Tuning an antibody against an archaeal PaREP1/PaREP8 protein

The target is a PaREP1/PaREP8 family protein from the archaeal class Thermoprotei, or possibly one domain of it. The site spans helices, strands and loops, mixing hydrophobic and charged side chains.

Target sequence: MYLRLPPRIKVLEALGAIADGRVSVVGEGRCEVMSSEGDKTYTVVVGGGYAYSDDNGTIHRGYVGYPIIACLMAEGKLPVDKELAEKLRGIPWKRLNERYKRYEEVLHHIYAERVIEKGRAEAYIAEVLREVEKMRLRFRKQV

Starting antibody Fv: VH: QVQLQESGPGLVAPSQSLSITCTVSGFSLTKAPVNWVRQPPGKGLEWLGMINLLGLTYYNSALKSRLSISKDNSKSQVFLKMNSLHTDDTARYYCARERLRYFDYWGQGTTLTVSS VL: DIVLTQSPASLSASVGETVTITCRASGNVYRLLAWYQQKQGKSPQLLVYYASKLADGVPSRFSGSGSGTQYSLKINSLQPEDFGSYYCQHSYDYPFTFGGGTKLEIK

Modelled complex:
Amino acid sequence: MYLRLPPRIKVLEALGAIADGRVSVVGEGRCEVMSSEGDKTYTVVVGGGYAYSDDNGTIHRGYVGYPIIACLMAEGKLPVDKELAEKLRGIPWKRLNERYKRYEEVLHHIYAERVIEKGRAEAYIAEVLREVEKMRLRFRKQV
Amino acid sequence: QVQLQESGPGLVAPSQSLSITCTVSGFSLTKAPVNWVRQPPGKGLEWLGMINLLGLTYYNSALKSRLSISKDNSKSQVFLKMNSLHTDDTARYYCARERLRYFDYWGQGTTLTVSS
Amino acid sequence: DIVLTQSPASLSASVGETVTITCRASGNVYRLLAWYQQKQGKSPQLLVYYASKLADGVPSRFSGSGSGTQYSLKINSLQPEDFGSYYCQHSYDYPFTFGGGTKLEIK
Repeated sequence: MYLRLPPRIKVLEALGAIADGRVSVVGEGRCEVMSSEGDKTYTVVVGGGYAYSDDNGTIHRGYVGYPIIACLMAEGKLPVDKELAEKLRGIPWKRLNERYKRYEEVLHHIYAERVIEKGRAEAYIAEVLREVEKMRLRFRKQV
Repeated sequence: QVQLQESGPGLVAPSQSLSITCTVSGFSLTKAPVNWVRQPPGKGLEWLGMINLLGLTYYNSALKSRLSISKDNSKSQVFLKMNSLHTDDTARYYCARERLRYFDYWGQGTTLTVSS
Repeated sequence: DIVLTQSPASLSASVGETVTITCRASGNVYRLLAWYQQKQGKSPQLLVYYASKLADGVPSRFSGSGSGTQYSLKINSLQPEDFGSYYCQHSYDYPFTFGGGTKLEIK
């Protein structure tokens, strides 16, 4: 089963996880990713055109969840915008996603609060999603 | 197998600058952050700052203007630089590996004395 | 910056006793709180992370608890090797900060 591309905000959630220190590379293609609330740690396995993560988006929505994207960023397989990452530190992703109901509203809030130039952020998101699309990732847990 | 070891000058005069090197083994600096912590004689622990796997840095608010942390991934080294030293900067300086925001491995520390 | 206040600053207890050390945060740290043990002349060692999870190799007589702004470290059946200093540390947001420490002395 091929994983779909995620909603655009998930690229920024992944970059934020890097900036927050919530990503730990524990082996080749293996990561632990802590949720923004700190109450859950996702297990990520990527390799050979396959990906696994136990986050809700990957498991229940069938797209490349932000923990997978974050793991790929941490392993140098996806581009990282360091200046944008610094602005994304400490965002309460779960609370914002619950408050605004639509991802576009959450993005608008973040760009305004963190003084992020929209054109730069959207160009970065597009670049990351193009690279993820080229990977043609299939869902599978590898042990 | 994970090891961190600090090395520094030991003794430095006031107003001068400090450079301490943390040499790591058993893990890659591209995969884990490193934090700096100091401990004045007989006192508690004070977090100084960190450098993450991407090279982003964060610093202690009170010391930010005097601190610089950098690294060389190919040499497995992290550098702590501090300017305008005071005698109050006399302490044991540690580097520590961060895993999911906690410090799972520490170096043995190196003592800095700031004295004329 | 979040300030961590540890209590007590020092504590004397006998082998076999149970002791509790507390850590109060000036703001919610959402259980992103760790405890470190430092024996005299040694580097700190991680005991507890995420408020209540034991680090590898830590004896089960140690336990952490708490949420919000109030956290505790409990040592059941105190042993001679537990003598030393204990520090809480939050990792909710930068800057990270440590508590002032608790020195545990054996009677």

All structures and effects here come from computation, not experiment. Antibody residues are marked HC (heavy chain) or LC (light chain), and unmarked residues belong to the target. Numbering is sequential along each chain.

Problem: HC Leu54 rests against Ile18 and Val80, while HC Arg101 hydrogen-bonds to the Asp20 backbone. What do HC Leu54Asn and HC Arg101Lys do together?

Solution: Predicted affinity falls sharply. The asparagine keeps a backbone hydrogen bond to Lys82 but loses the hydrophobic packing, and the lysine only grazes Asp20. Either loss could be responsible.

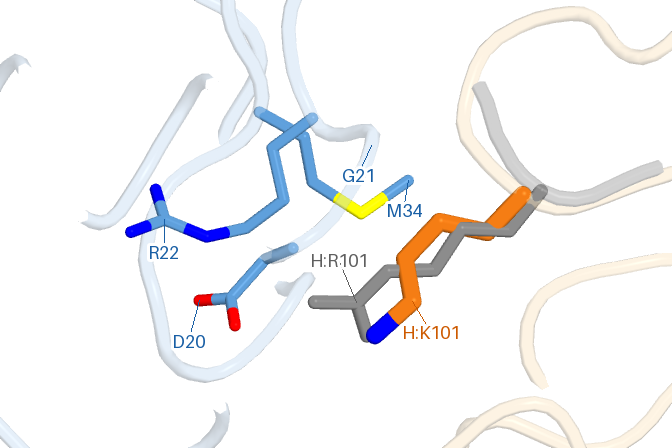
HC Arg101Lys near Asp20, Arg22 and Met34, with the old side chain gray, the new one orange and target residues blue. Throughout, dashed lines are the polar contacts of just the one model drawn; the text counts only contacts that most of the models share.

Problem: HC Leu53 touches Ala74, and LC Tyr94 lies against Arg89. How does HC Leu53Arg with LC Tyr94Arg fare?

Solution: It badly underperforms the starting design in silico. No reliable pose emerges, though positive charges plausibly suit neither nonpolar Ala74 nor positive Arg89.

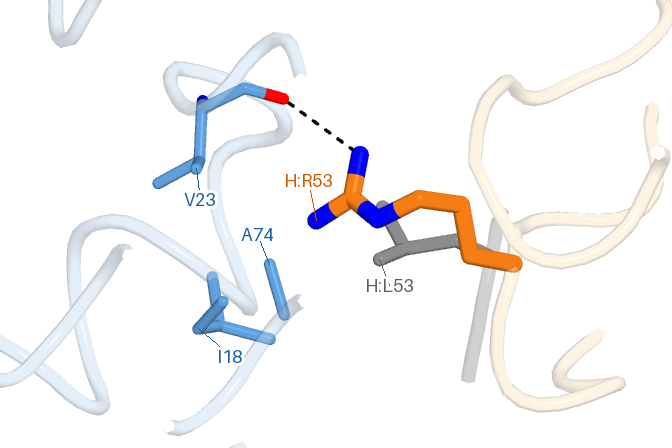
HC Leu53Arg with Ile18, Val23 and Ala74.

Problem: HC Leu100 covers Arg22, Val23, Ser24, Glu32 and Met34, and LC Tyr30 hydrogen-bonds to Arg95. What follows from HC Leu100Phe plus LC Tyr30Leu?

Solution: The modelled interaction gets much weaker. The phenylalanine reaches Thr41 but leaves Arg22 and Val23, and the bond to Arg95 disappears. The two effects cannot be separated.

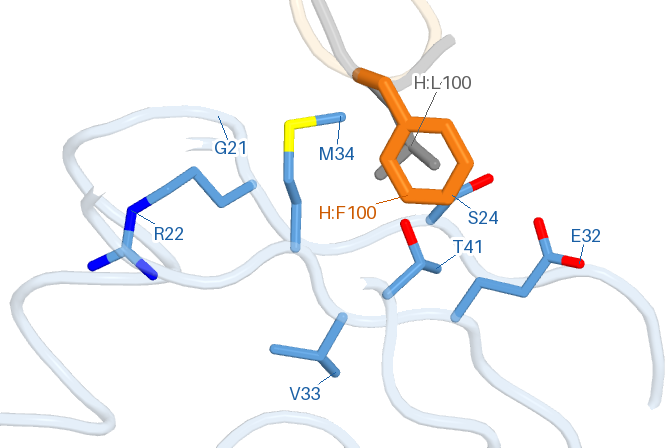
HC Leu100Phe among Ser24, Glu32, Met34 and Thr41.

Problem: HC Leu56 leans on Lys82. What does HC Leu56Phe do?

Solution: It is expected to hurt. The ring adds Ala19 and Ala85 as neighbours, so the contacts do not explain the decline.

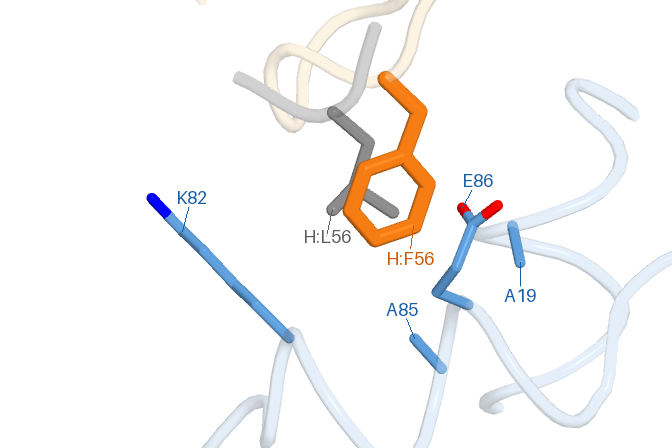
HC Leu56Phe beside Ala19, Lys82 and Ala85.

Problem: HC Leu53 meets Ala74, and HC Leu54 meets Ile18 and Val80. What about HC Leu53Val with HC Leu54Thr?

Solution: This variant is far inferior by the score and cannot be placed with confidence. Shorter, beta-branched side chains may fail to reach this hydrophobic patch.

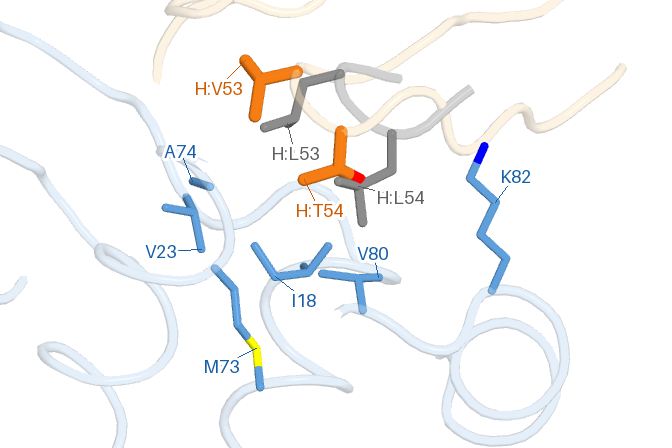
HC Leu53Val and HC Leu54Thr near Ile18, Ala74 and Val80.

Problem: HC Pro33 has no lasting contact with the target. How does HC Pro33Ile fare?

Solution: Predicted affinity rises, and this variant replaces the starting design as the current lead. The isoleucine packs against Gly21, whose lack of a side chain probably leaves room. Elsewhere, HC Lys31 gains a salt bridge with Glu75, HC Leu53 reaches Ile18 and HC Tyr58 hydrogen-bonds to Arg89, while HC Leu100 leaves Val23, suggesting that the interface resettles.

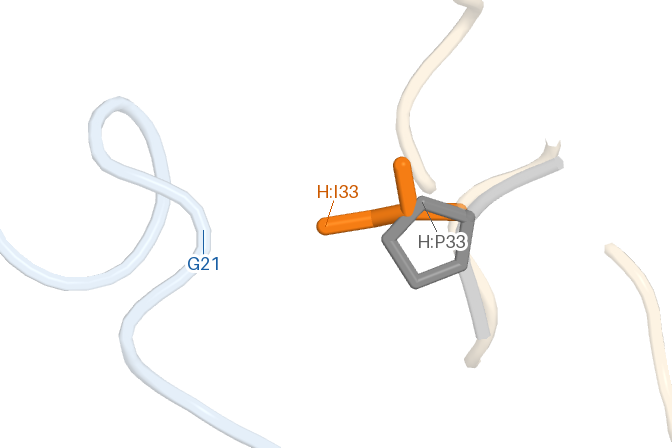
HC Pro33Ile next to Gly21.

Problem: In the current lead, HC Leu56 touches Lys82, Ala85 and Glu86. What does HC Leu56Phe do here?

Solution: The modelled interaction weakens greatly. The ring retains only Lys82, and HC Leu53 loses Ile18, so the extra bulk may displace the loop in this setting.

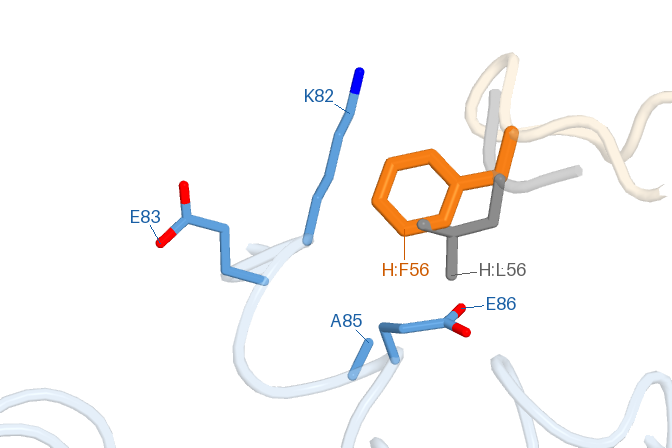
HC Leu56Phe with Lys82, Ala85 and Glu86.

Problem: HC Leu100 contacts Ser24, Glu32 and Met34. What is the effect of HC Leu100Glu?

Solution: Predicted affinity drops steeply. The pose is uncertain, but replacing a hydrophobic side chain with a carboxylate near Glu32 probably brings repulsion and a cost for shedding water.

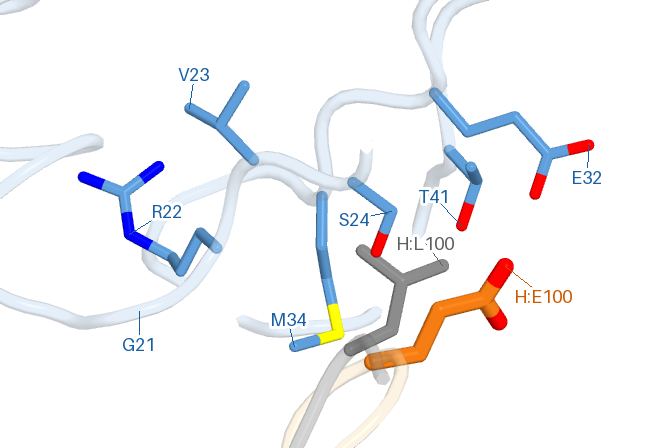
HC Leu100Glu near Ser24, Glu32 and Met34.

Problem: HC Leu56 lies along the Lys82 helix, and HC Arg101 bonds to the Asp20 backbone and touches Met34. How does HC Leu56Phe with HC Arg101Lys compare?

Solution: It is inferior by the score. The ring contacts Val80, Lys82 and Ala85, the lysine loses the Asp20 bond, and HC Ile33 leaves Gly21. Lysine may be too short to replace arginine, although both mutations could contribute.

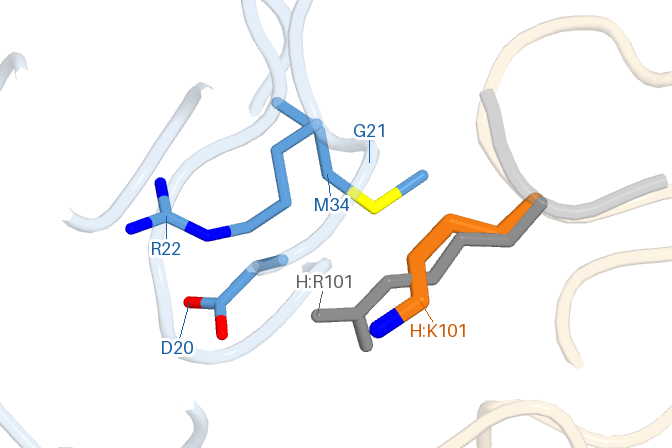
HC Arg101Lys beside Asp20, Gly21, Arg22 and Met34.

Problem: HC Leu54 sits against Ile18 and Val80, while LC Tyr30 now just brushes Glu37. What comes of HC Leu54Asp plus LC Tyr30Phe?

Solution: The pair is expected to hurt considerably and yields no dependable pose. A charge on the hydrophobic patch is a likely cause, though it is not tested alone.

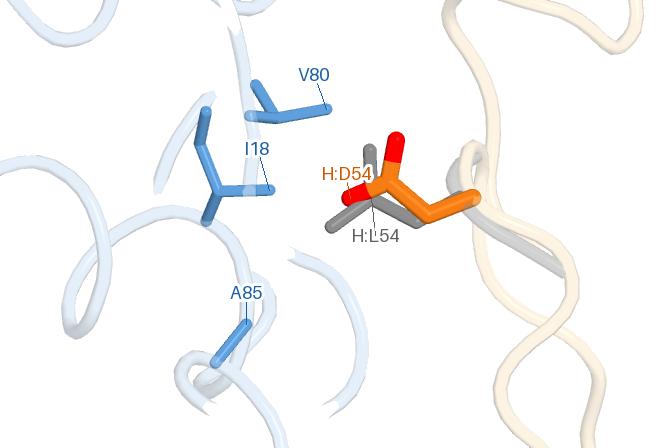
HC Leu54Asp, overlaid on the earlier design's pose, with Ile18, Val80 and Ala85.

Problem: LC Tyr30 makes only glancing contact with Glu37. What does LC Tyr30Lys do?

Solution: It outperforms the current lead in silico and is carried forward. The lysine forms a salt bridge with Glu37, which apparently outweighs having positive Arg95 nearby.

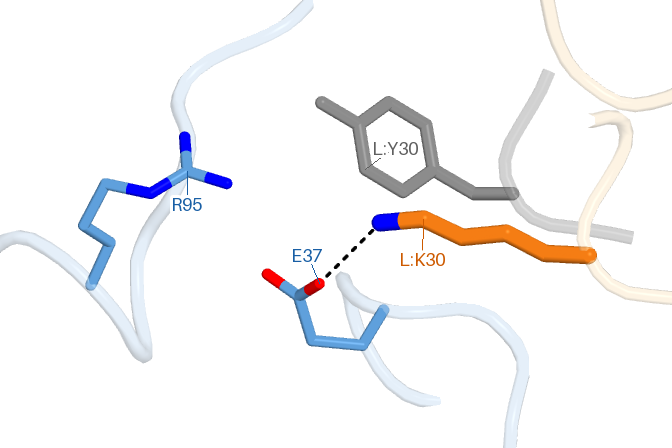
LC Tyr30Lys with Glu37 and Arg95.

Problem: HC Arg101 bonds to the Asp20 backbone, close to the like charge of Arg22. How does HC Arg101Trp fare?

Solution: Predicted affinity falls a long way. Tryptophan keeps the bond and packs against Gly21, Arg22 and Met34, but LC Lys30 loses its salt bridge, HC Leu100 leaves Glu32 and LC Leu32 leaves Met34. The large ring may disturb the surrounding fit.

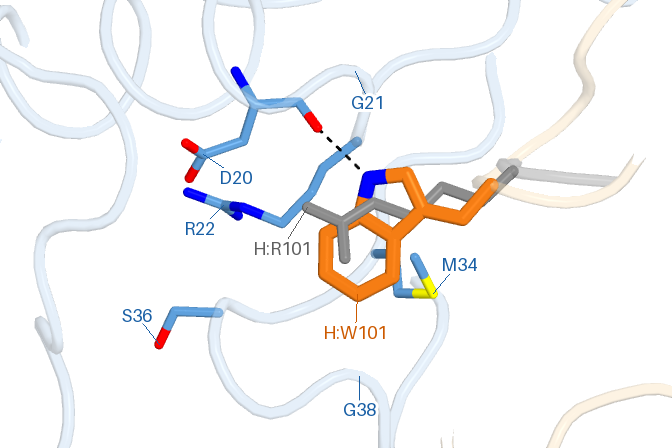
HC Arg101Trp among Asp20, Gly21, Arg22 and Met34.

Problem: HC Arg101 holds the Asp20 backbone, and LC Tyr50 skims Gly38 and Asp39. What about HC Arg101Met with LC Tyr50Phe?

Solution: The modelled interaction gets far weaker. The phenylalanine skims the same residues, while methionine touches Met34 but cannot donate the hydrogen bond. That loss may matter, as may packing lost at Ile18 and Ala85.

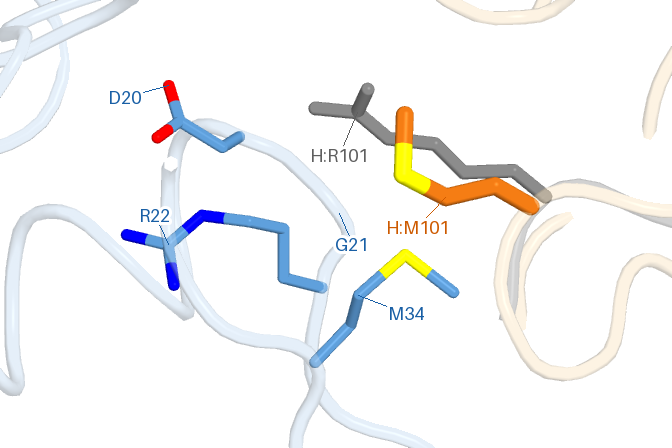
HC Arg101Met near Asp20, Arg22 and Met34.

Problem: HC Leu54 touches Ile18 and Val80, and HC Leu56 touches Ala19, Lys82, Ala85 and Glu86. What do HC Leu54Phe and HC Leu56Phe do together?

Solution: The variant is superior by the score and becomes the current lead. HC Phe54 adds Met73, Ala74 and a backbone hydrogen bond to Lys82, while HC Phe56 adds Ile18 and Arg89. HC Asn52 and LC Tyr94 gain bonds to the Ile18 and Asp20 backbones respectively, though HC Ile33 leaves Gly21 and HC Leu53 leaves Ile18. Since HC Leu56Phe alone underperforms in earlier leads, the rings may fill the patch cooperatively, but HC Leu54Phe is never tested separately.

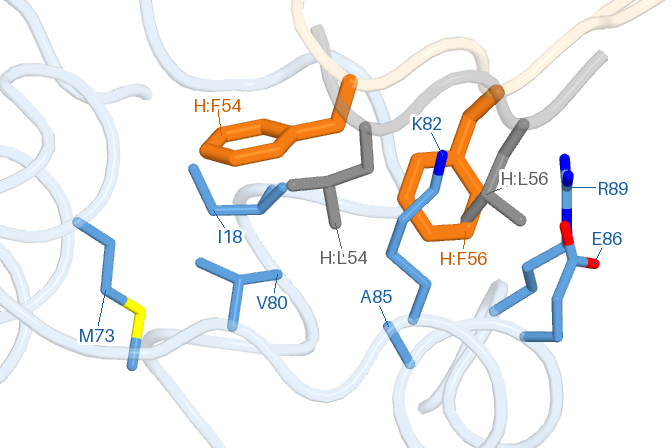
HC Leu54Phe and HC Leu56Phe with Ile18, Met73, Val80, Lys82 and Arg89.

Problem: HC Leu53 touches Ala74, and HC Tyr58 hydrogen-bonds to Arg89 and the Ala19 backbone. What follows from HC Leu53Met plus HC Tyr58Arg?

Solution: It underperforms heavily in silico. Methionine scarcely reaches Ala74, and the arginine keeps the Ala19 bond but trades the Arg89 bond for a meeting of like charges. Looser packing and repulsion may both contribute.

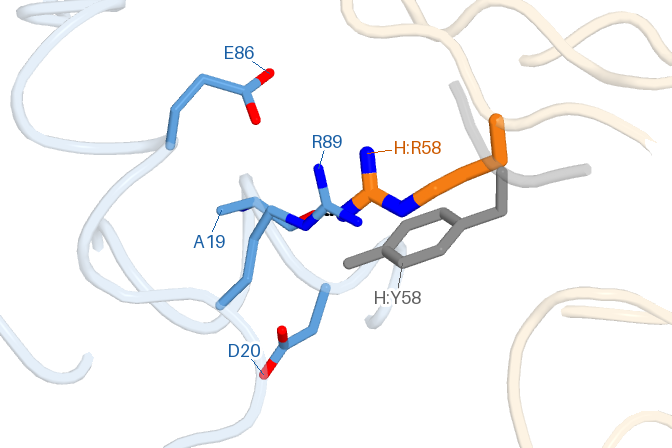
HC Tyr58Arg near Ala19, Asp20, Glu86 and Arg89.

The best design carries HC Pro33Ile, HC Leu54Phe, HC Leu56Phe and LC Tyr30Lys. Its predicted affinity is far above that of the start, and its interface is modelled with confidence.

Final sequence: VH: QVQLQESGPGLVAPSQSLSITCTVSGFSLTKAIVNWVRQPPGKGLEWLGMINLFGFTYYNSALKSRLSISKDNSKSQVFLKMNSLHTDDTARYYCARERLRYFDYWGQGTTLTVSS VL: DIVLTQSPASLSASVGETVTITCRASGNVKRLLAWYQQKQGKSPQLLVYYASKLADGVPSRFSGSGSGTQYSLKINSLQPEDFGSYYCQHSYDYPFTFGGGTKLEIK

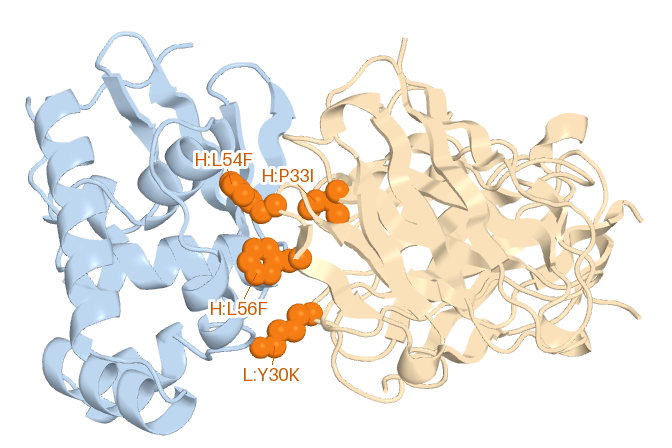
The final complex, with the target pale blue, the antibody pale orange and side chains that differ from the start as orange spheres.

Against this target, the predictions favor hydrophobic coverage of Ile18, Met73, Ala74, Val80 and Ala85, supplied by HC Leu53 and paired phenylalanines at HC 54 and 56. They also favor isoleucine at HC 33 and leucine at HC 100, the latter lying across the strands. The preferred polar partners are HC Arg101 for the Asp20 backbone, HC Tyr58 for Ala19 and Arg89, HC Lys31 for Glu75 and LC Lys30 for Glu37.

They argue against an acid at HC 100, tryptophan at HC 101 and phenylalanine at HC 56 without its aromatic neighbour. On the less direct evidence of paired mutations, they also discourage small polar residues at HC 54, other replacements of HC Leu53, HC Leu100 or HC Arg101, and positive charge facing Arg89.